# Shaping a minibinder against a bacterial anti-sigma factor antagonist

The target, an anti-sigma factor antagonist: MELNTNLENDVLIIEIIGHLDTVTAPVYEKKMLELMADNQLFAADCSQLDYVSSSGLRVLLMTLKTITNKGGKFILYGLQEPVLEVFKICRFDNLFSIVADKEAALQQIND

The starting binder, 82 residues long: QSFKEKIEELIPKIKKYRKKVEEVAKKTGSPFYKSIIKRLDQMLKVLQKLKDSGDEDDEEVLEELEDLGDIVEDVLEDDFDN

Predicted structure:
């Protein structure tokens, strides 16, 4: 799993690449804690996120909790159909802000 | 452990979490906890349907609800200790 970042107009774009599972979830968690200390507006590029386990859903929900409690926004975009189905099966699709692409995510953050 | 017994154990567990989340939502004012309460209420409605039907073909749905309950518990554990 790779996690790349790019700052665009006060929105931190987080590119999540590969698998988010029991092995990689701690790596994601550590990096996100560092990023959430200095940023409140996040858009996660999930277009190369190939797999999410229940451990992955847990750390994503924890990210949502932490950011929302600080008054920020955490928006997911580009979810692939297999991963989106995992969100729907676990009934997480309504908890997150999920949009089609980066432009939609940036527009929703500015609303 | 039977399908119906799993449901009967899970329902009070989810109700307990819902009550705790309500307290945290009032203290914090965060919309995150309001969203969680809605999900827990949906889970309780599904669990009641499964209990009434007794249809073991719905075991996959029960496993999904158990997993969701565990994830929610893990995420909220720090909030419940305060």
């Amino acid at each position: 799993m790779e996690l790349n970042t790019n700052l665009e107009n006060d929105v931190l774009i987080i590119e999540i690449i590969g698998h988010l599972d029991t092995v990689t979830a701690p790596v994601y968690e550590k990096k996100m804690l560092e990023l959430m200390a200095d940023n409140q507006l996040f858009a996660a590029d999930c277009s190369q996120l190939d797999y999410v386990s229940s451990s992955g859903l847990r750390v994503l929900l924890m990210t949502l909790k932490t950011i929302t409690n600080k008054g920020g926004k955490f928006i997911l975009y580009g979810l692939q159909e297999p991963v989106l189905e995992v969100f729907k099966i676990c009934r997480f699709d309504n908890l997150f802000s999920i949009v089609a692409d980066k432009e939609a995510a940036l527009q929703q953050i500015n609303d | 452990q039977s399908f119906k017994e799993k449901i009967e154990e899970l329902i009070p567990k989810i109700k307990k979490y819902r009550k705790k989340v309500e307290e945290v939502a009032k203290k914090t004012g965060s919309p995150f906890y309001k969203s969680i309460i809605k999900r827990l209420d949906q889970m309780l409605k599904v669990l009641q349907k499964l209990k009434d039907s007794g249809d073991e073909d719905d075991e996959e749905v029960l496993e999904e609800l158990e997993d969701l309950g565990d994830i929610v518990e893990d995420v909220l554990e720090d909030d419940f200790d305060n």

Let's begin with the site. The target offered a helical stretch from S54 to N69, mixing greasy L57, L61, M62 and L64 with charged R58 and K65, and a neighboring patch around I89, C90, R91, F92 and L95. The binder met it mainly with helices 2 and 3.

Each variant was made from the best design so far, which I'll call the template. All the structures and outcomes here were computed by a prediction model, and none was measured in a lab.

## 1. R39V

R39V made the binder a better predicted partner for the target. In helix 2, the arginine had hydrogen-bonded to the backbone of target R91 and lain against R91 and L95. Valine kept only L95, while binder Q42 gained a hydrogen bond to target N94 and binder L68 reached C90. Perhaps a compact hydrophobic group suited this spot better than a positive charge beside another arginine. This variant became the template.

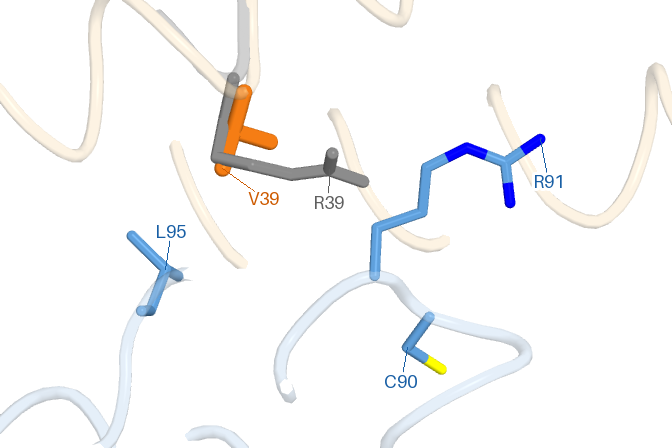
R39V near target C90, R91 and L95, with the old side chain gray, the new one orange and the target's residues blue. In every panel, a dashed line is a polar contact in that particular model; a bond that most other predictions lack is treated as absent in the text.

## 2. V75I

The model suggested that V75I left affinity lower than before. In helix 3, valine rested against target L61 and M62, with a backbone hydrogen bond to K65. Isoleucine kept these and added packing against K65, but binder Q42 lost its bond to N94. The extra carbon may have crowded a snug position, so valine stayed.

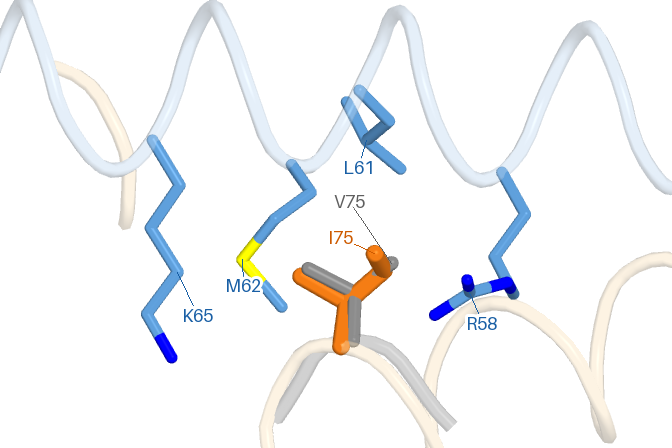
V75I with target R58, L61, M62 and K65.

## 3. Y33L

With Y33L, predicted binding dropped. This helix 2 tyrosine had both touched and hydrogen-bonded to target N69, whereas leucine made no lasting contact. Its binder neighbors suffered too: S30 lost its bond to N69, and P31 and F32 came away from T68. Tyrosine's reach and hydroxyl probably helped secure this whole end of the interface, and it was kept.

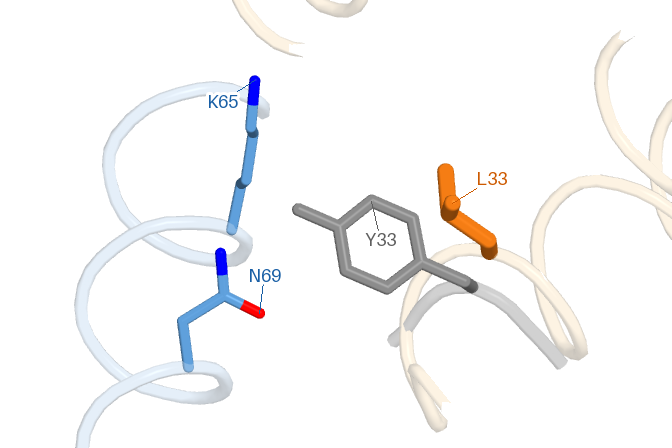
Y33L beside target K65 and N69.

## 4. Q42H

Given Q42H, recognition of the target was expected to continue about unaltered. The helix 2 glutamine had hydrogen-bonded to target N94; histidine instead bonded to R91 and leaned against it. One polar attachment apparently stood in for another, and the template was unchanged.

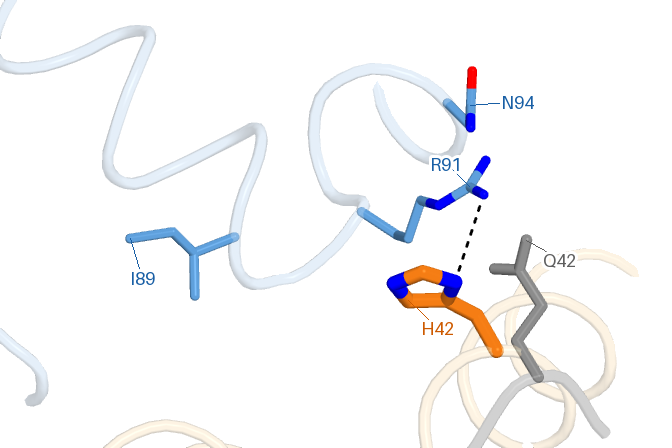
Q42H with target I89, R91 and N94.

## 5. Y33Q+V75F

Y33Q+V75F made the binder a far worse predicted partner. Tyrosine had held target N69 and valine had sat against L61 and M62, but now the model could not place the binder reliably, so I have no new contacts to describe. Losing one ring and forcing another into a tight space could each have hurt. The pair was discarded, with the blame unresolved.

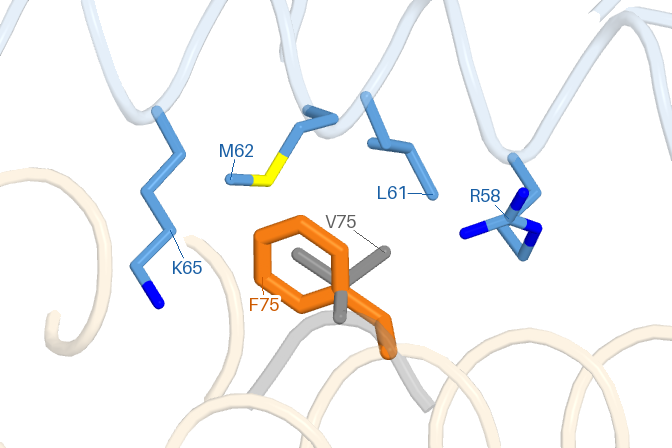
The V75F substitution with target R58, L61, M62 and K65.

## 6. D57K+L68A

The model put affinity higher after D57K+L68A. Binder position 57, in a loop, stayed clear of the target with either charge. In helix 3, L68 had touched target C90, R91 and F92, and alanine retained C90 and F92.

Now notice the neighbors: binder V39, I71 and V72 all gained contact with F92. A smaller residue at 68 plausibly let them close around that ring, though neither substitution was tested alone. Both went into the template.

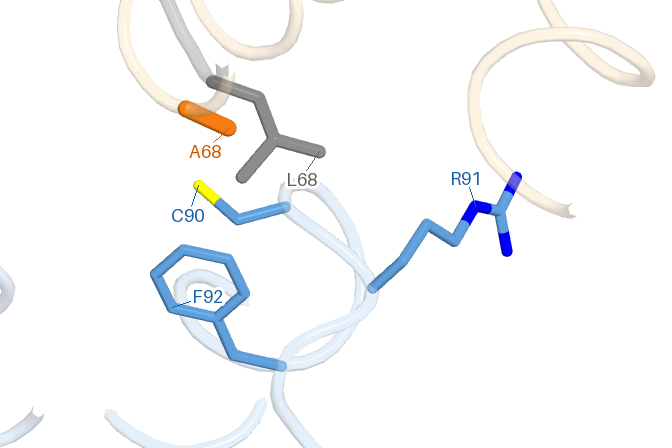
L68A with target C90, R91 and F92.

## 7. D67M

With D67M, binding rose, according to the model. The helix 3 aspartate had made no persistent contact, but methionine reached target S54 and C90. Binder D74 also settled against R58, while V39 lost touch with R91. A flexible, nonpolar chain probably covered surface that a short carboxylate could not. The substitution was carried forward.

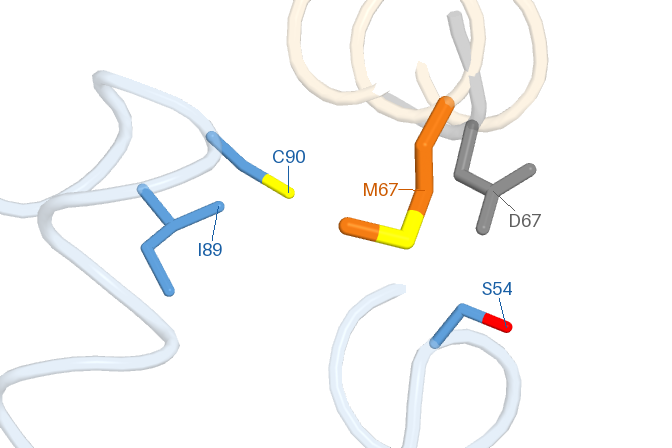
D67M with target S54, I89 and C90.

## 8. I36A

Once I36A was made, predicted recognition deteriorated. Isoleucine in helix 2 had nestled against target L95, which alanine only grazed. Trimming this side chain seems simply to have removed useful hydrophobic contact, so the template kept isoleucine.

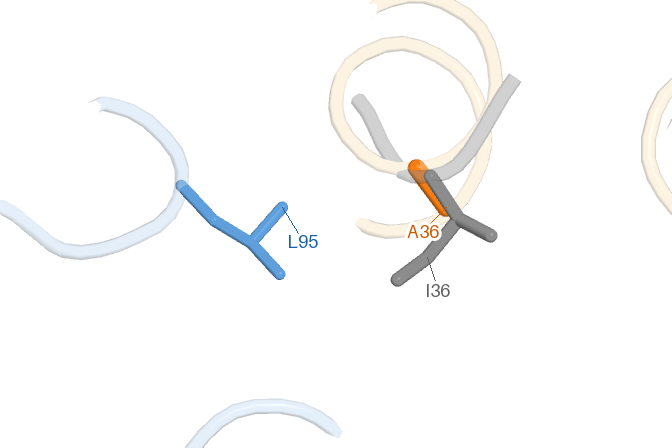
I36A beside target L95.

## 9. K51A+D78E

K51A+D78E left the binder performing about the same in the prediction. Neither position 51 in helix 2 nor position 78 in helix 3 engaged the target, before or after. That fit the lack of effect, and neither substitution was retained.

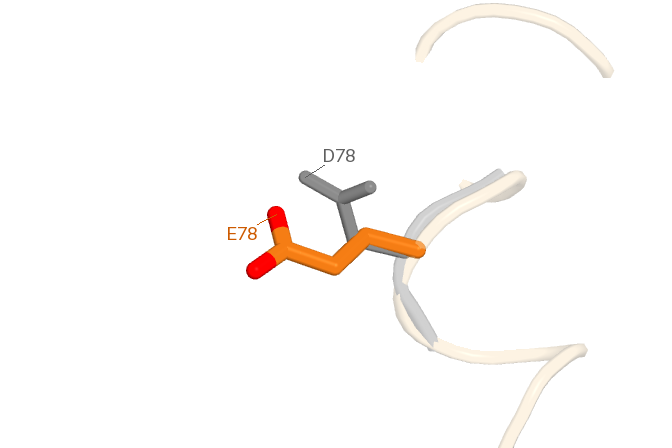
The D78E substitution, with no target residue close enough to draw.

## 10. F32W+S35I

The model suggested that F32W+S35I left affinity far lower. In helix 2, tryptophan touched target L61, L64, K65 and T68, just as phenylalanine had, and isoleucine made fuller contact with L95 than serine. However, binder Y33 lost its hold on N69, and V75 left R58. The added bulk may have shifted the binder, though I can't say which substitution was responsible. Both were dropped.

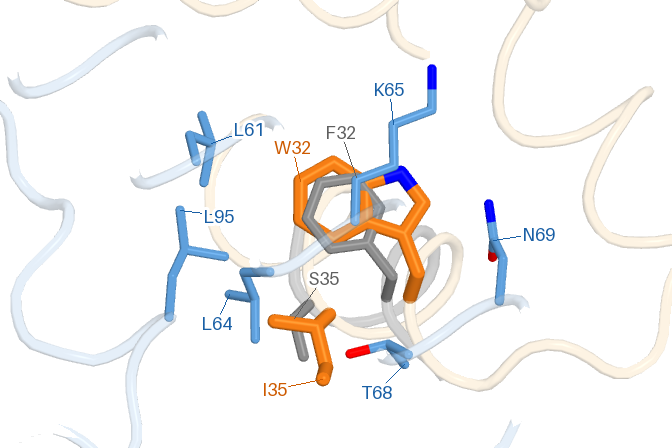
F32W+S35I with target L61, L64, K65, T68, N69 and L95.

## 11. D58Y

With D58Y, computed binding held about steady. This binder loop position had no regular contact with the target as either aspartate or tyrosine. The new ring apparently had nothing to grip, and the template stood.

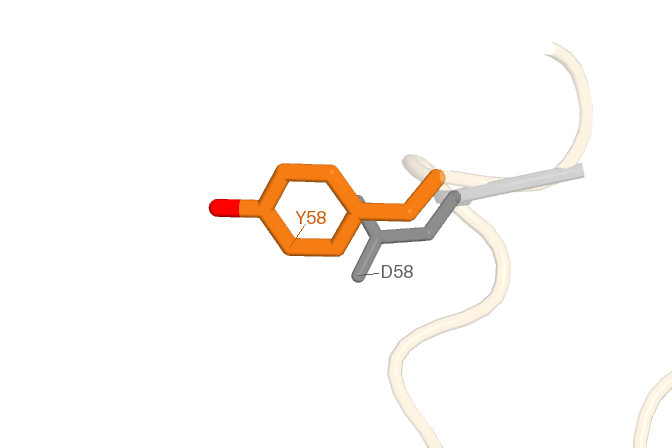
D58Y, with no target residue near enough to show.

## 12. D78E

Given D78E alone, recognition was expected to stay much as it was. This time the longer acid formed a salt bridge with target K65, which aspartate had not. But binder D79 already paired with that lysine, and exposed salt bridges often gain little over contact with water. The substitution was not adopted.

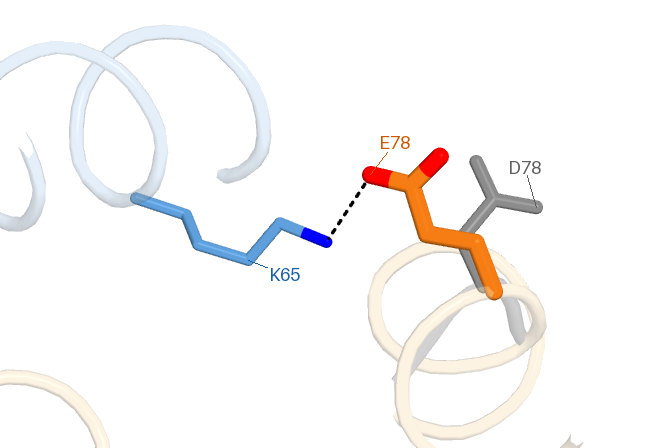
D78E beside target K65.

## 13. S35N

S35N made no clear difference to how the binder was predicted to bind. Serine and asparagine both merely brushed target L95. Neither polar side chain seemed to offer that leucine much, and serine remained.

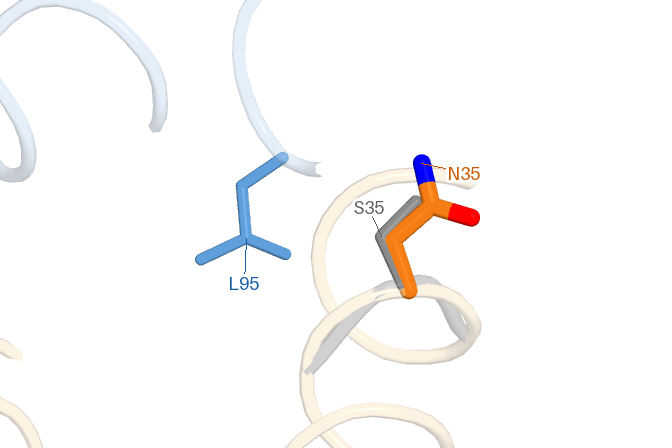
S35N near target L95.

## 14. F32Y

The model put affinity lower after F32Y. The ring kept its contacts with target L61, L64, K65 and T68, and even added a hydrogen bond to the backbone of L61. The contacts alone don't explain the loss. Possibly the hydroxyl cost more to pull out of water and accommodate than its bond repaid. Phenylalanine stayed.

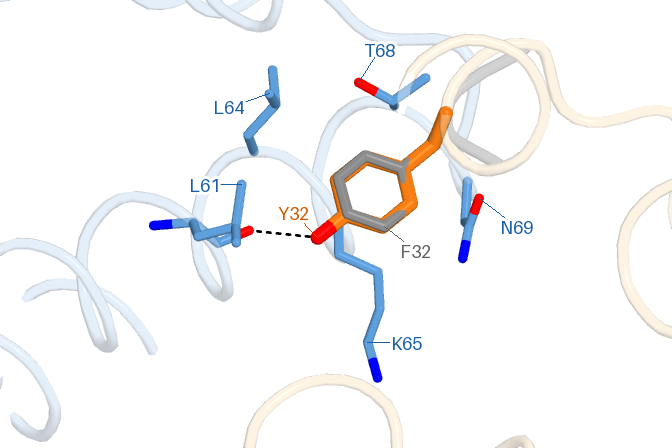
F32Y with target L61, L64, K65, T68 and N69.

## 15. F32M

With F32M, modelled binding fell. Methionine reached the same target residues as phenylalanine, but binder S30 lost its hydrogen bond to N69 and P31 slipped off T68. Taken with the tyrosine result, this suggested that the position wanted the particular shape of a plain, flat ring. The template was unchanged.

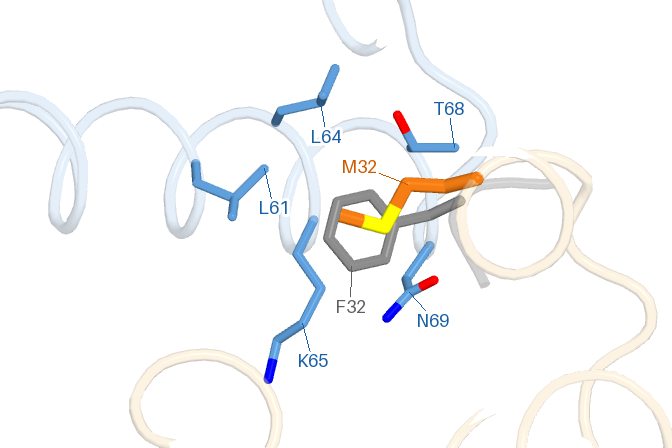
F32M with target L61, L64, K65, T68 and N69.

## 16. E64F

After E64F, predicted recognition continued about unaltered. The helix 3 glutamate had touched target I89 and formed a salt bridge with R91. Phenylalanine gave up the bridge and spread across V86, I89 and C90. Meanwhile binder V39 gained R91, L65 lost it, and M67 left C90. Gains and losses apparently cancelled, and glutamate was retained.

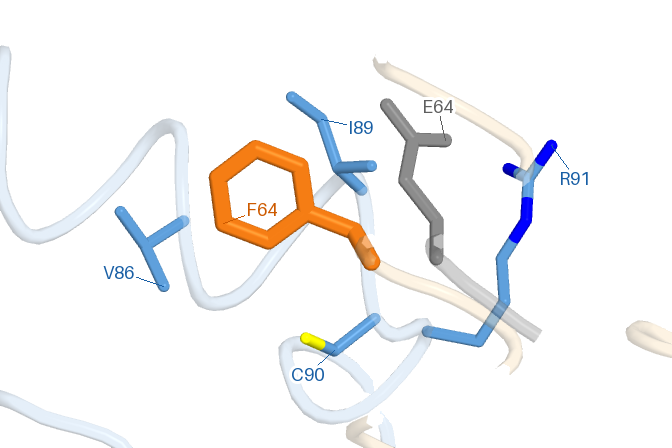
E64F with target V86, I89, C90 and R91.

## 17. F32M+I71A

F32M+I71A made the binder far worse in predicted binding. Methionine now touched only target K65 and T68, losing L61 and L64. In helix 3, I71 had spanned S54, L57, R58 and F92, whereas alanine kept only R58. Binder S30 and Y33 both lost their bonds to N69, and new contacts around R91 and N94 did not compensate.

Because F32M alone had done less harm, I71A probably deepened the loss, at least in this combination. The variant was set aside.

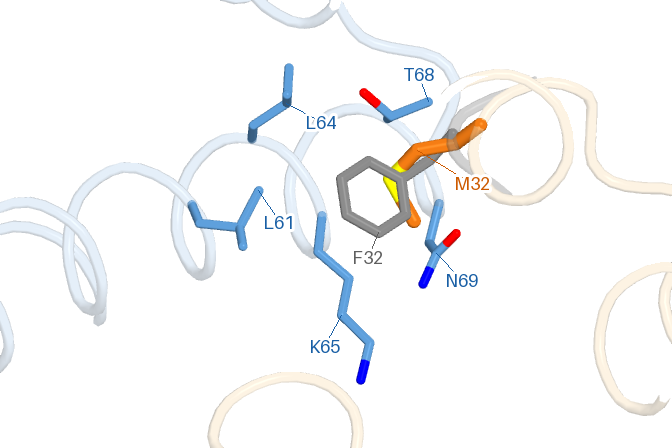
The F32M substitution with target L61, L64, K65, T68 and N69.

## 18. E64L

The model suggested that E64L left affinity about where it was. Leucine kept the contact with target I89 but could not form the salt bridge to R91. Binder V39 and Q42 moved against R91, while P31, Y33 and L65 each lost some packing. As with phenylalanine, the bridge appeared dispensable, but replacing it brought no advantage, so the template stood.

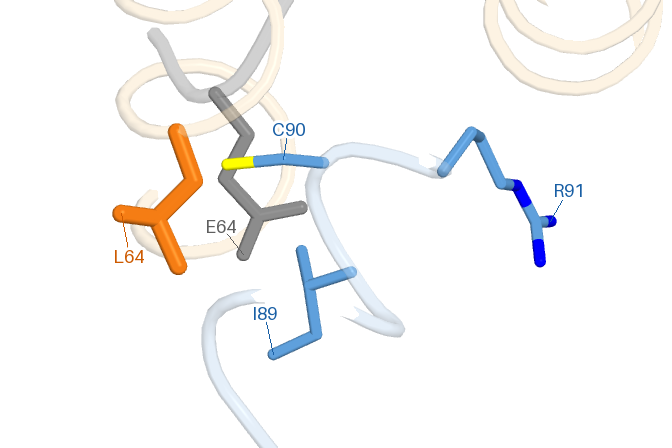
E64L with target I89, C90 and R91.

## What this target wants from a binder

The best design carried R39V+D57K+D67M+L68A. It was predicted to bind far better than the starting binder, and the model was confident about its interface.

Here is its sequence: QSFKEKIEELIPKIKKYRKKVEEVAKKTGSPFYKSIIKVLDQMLKVLQKLKDSGDEKDEEVLEELEMAGDIVEDVLEDDFDN

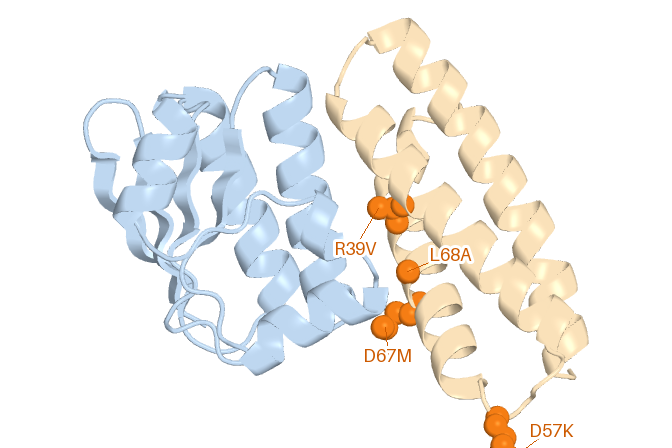
The whole final complex, with the target pale blue, the binder pale orange and the side chains that differ from the start as orange spheres.

So what should you take away? The predictions favored a closely fitted hydrophobic center with polar contacts at its edge. On binder helix 2, that meant phenylalanine at 32 against target L61, L64, K65 and T68, and tyrosine at 33 to hydrogen-bond with N69. Target L95 was best served by branched nonpolar side chains, isoleucine at binder position 36 and valine at 39.

On helix 3, the predictions favored methionine at 67, reaching target S54 and C90, and isoleucine at 71, spanning the gap from L57 to F92. Valine suited 75, against L61 and M62. Alanine at 68 appeared to make room around F92, although that evidence came paired with D57K.

They argued against enlarging binder position 75, shrinking 36 or 71, putting arginine back at 39, or replacing the rings at 32 and 33 with the alternatives tried. The substitutions at 42, 58, 64 and 78 mattered little, as did asparagine at 35. Above all, an extra hydrogen bond or salt bridge was not enough in these predictions: what seemed to count was how well a side chain fitted, and whether its neighbors kept their grip.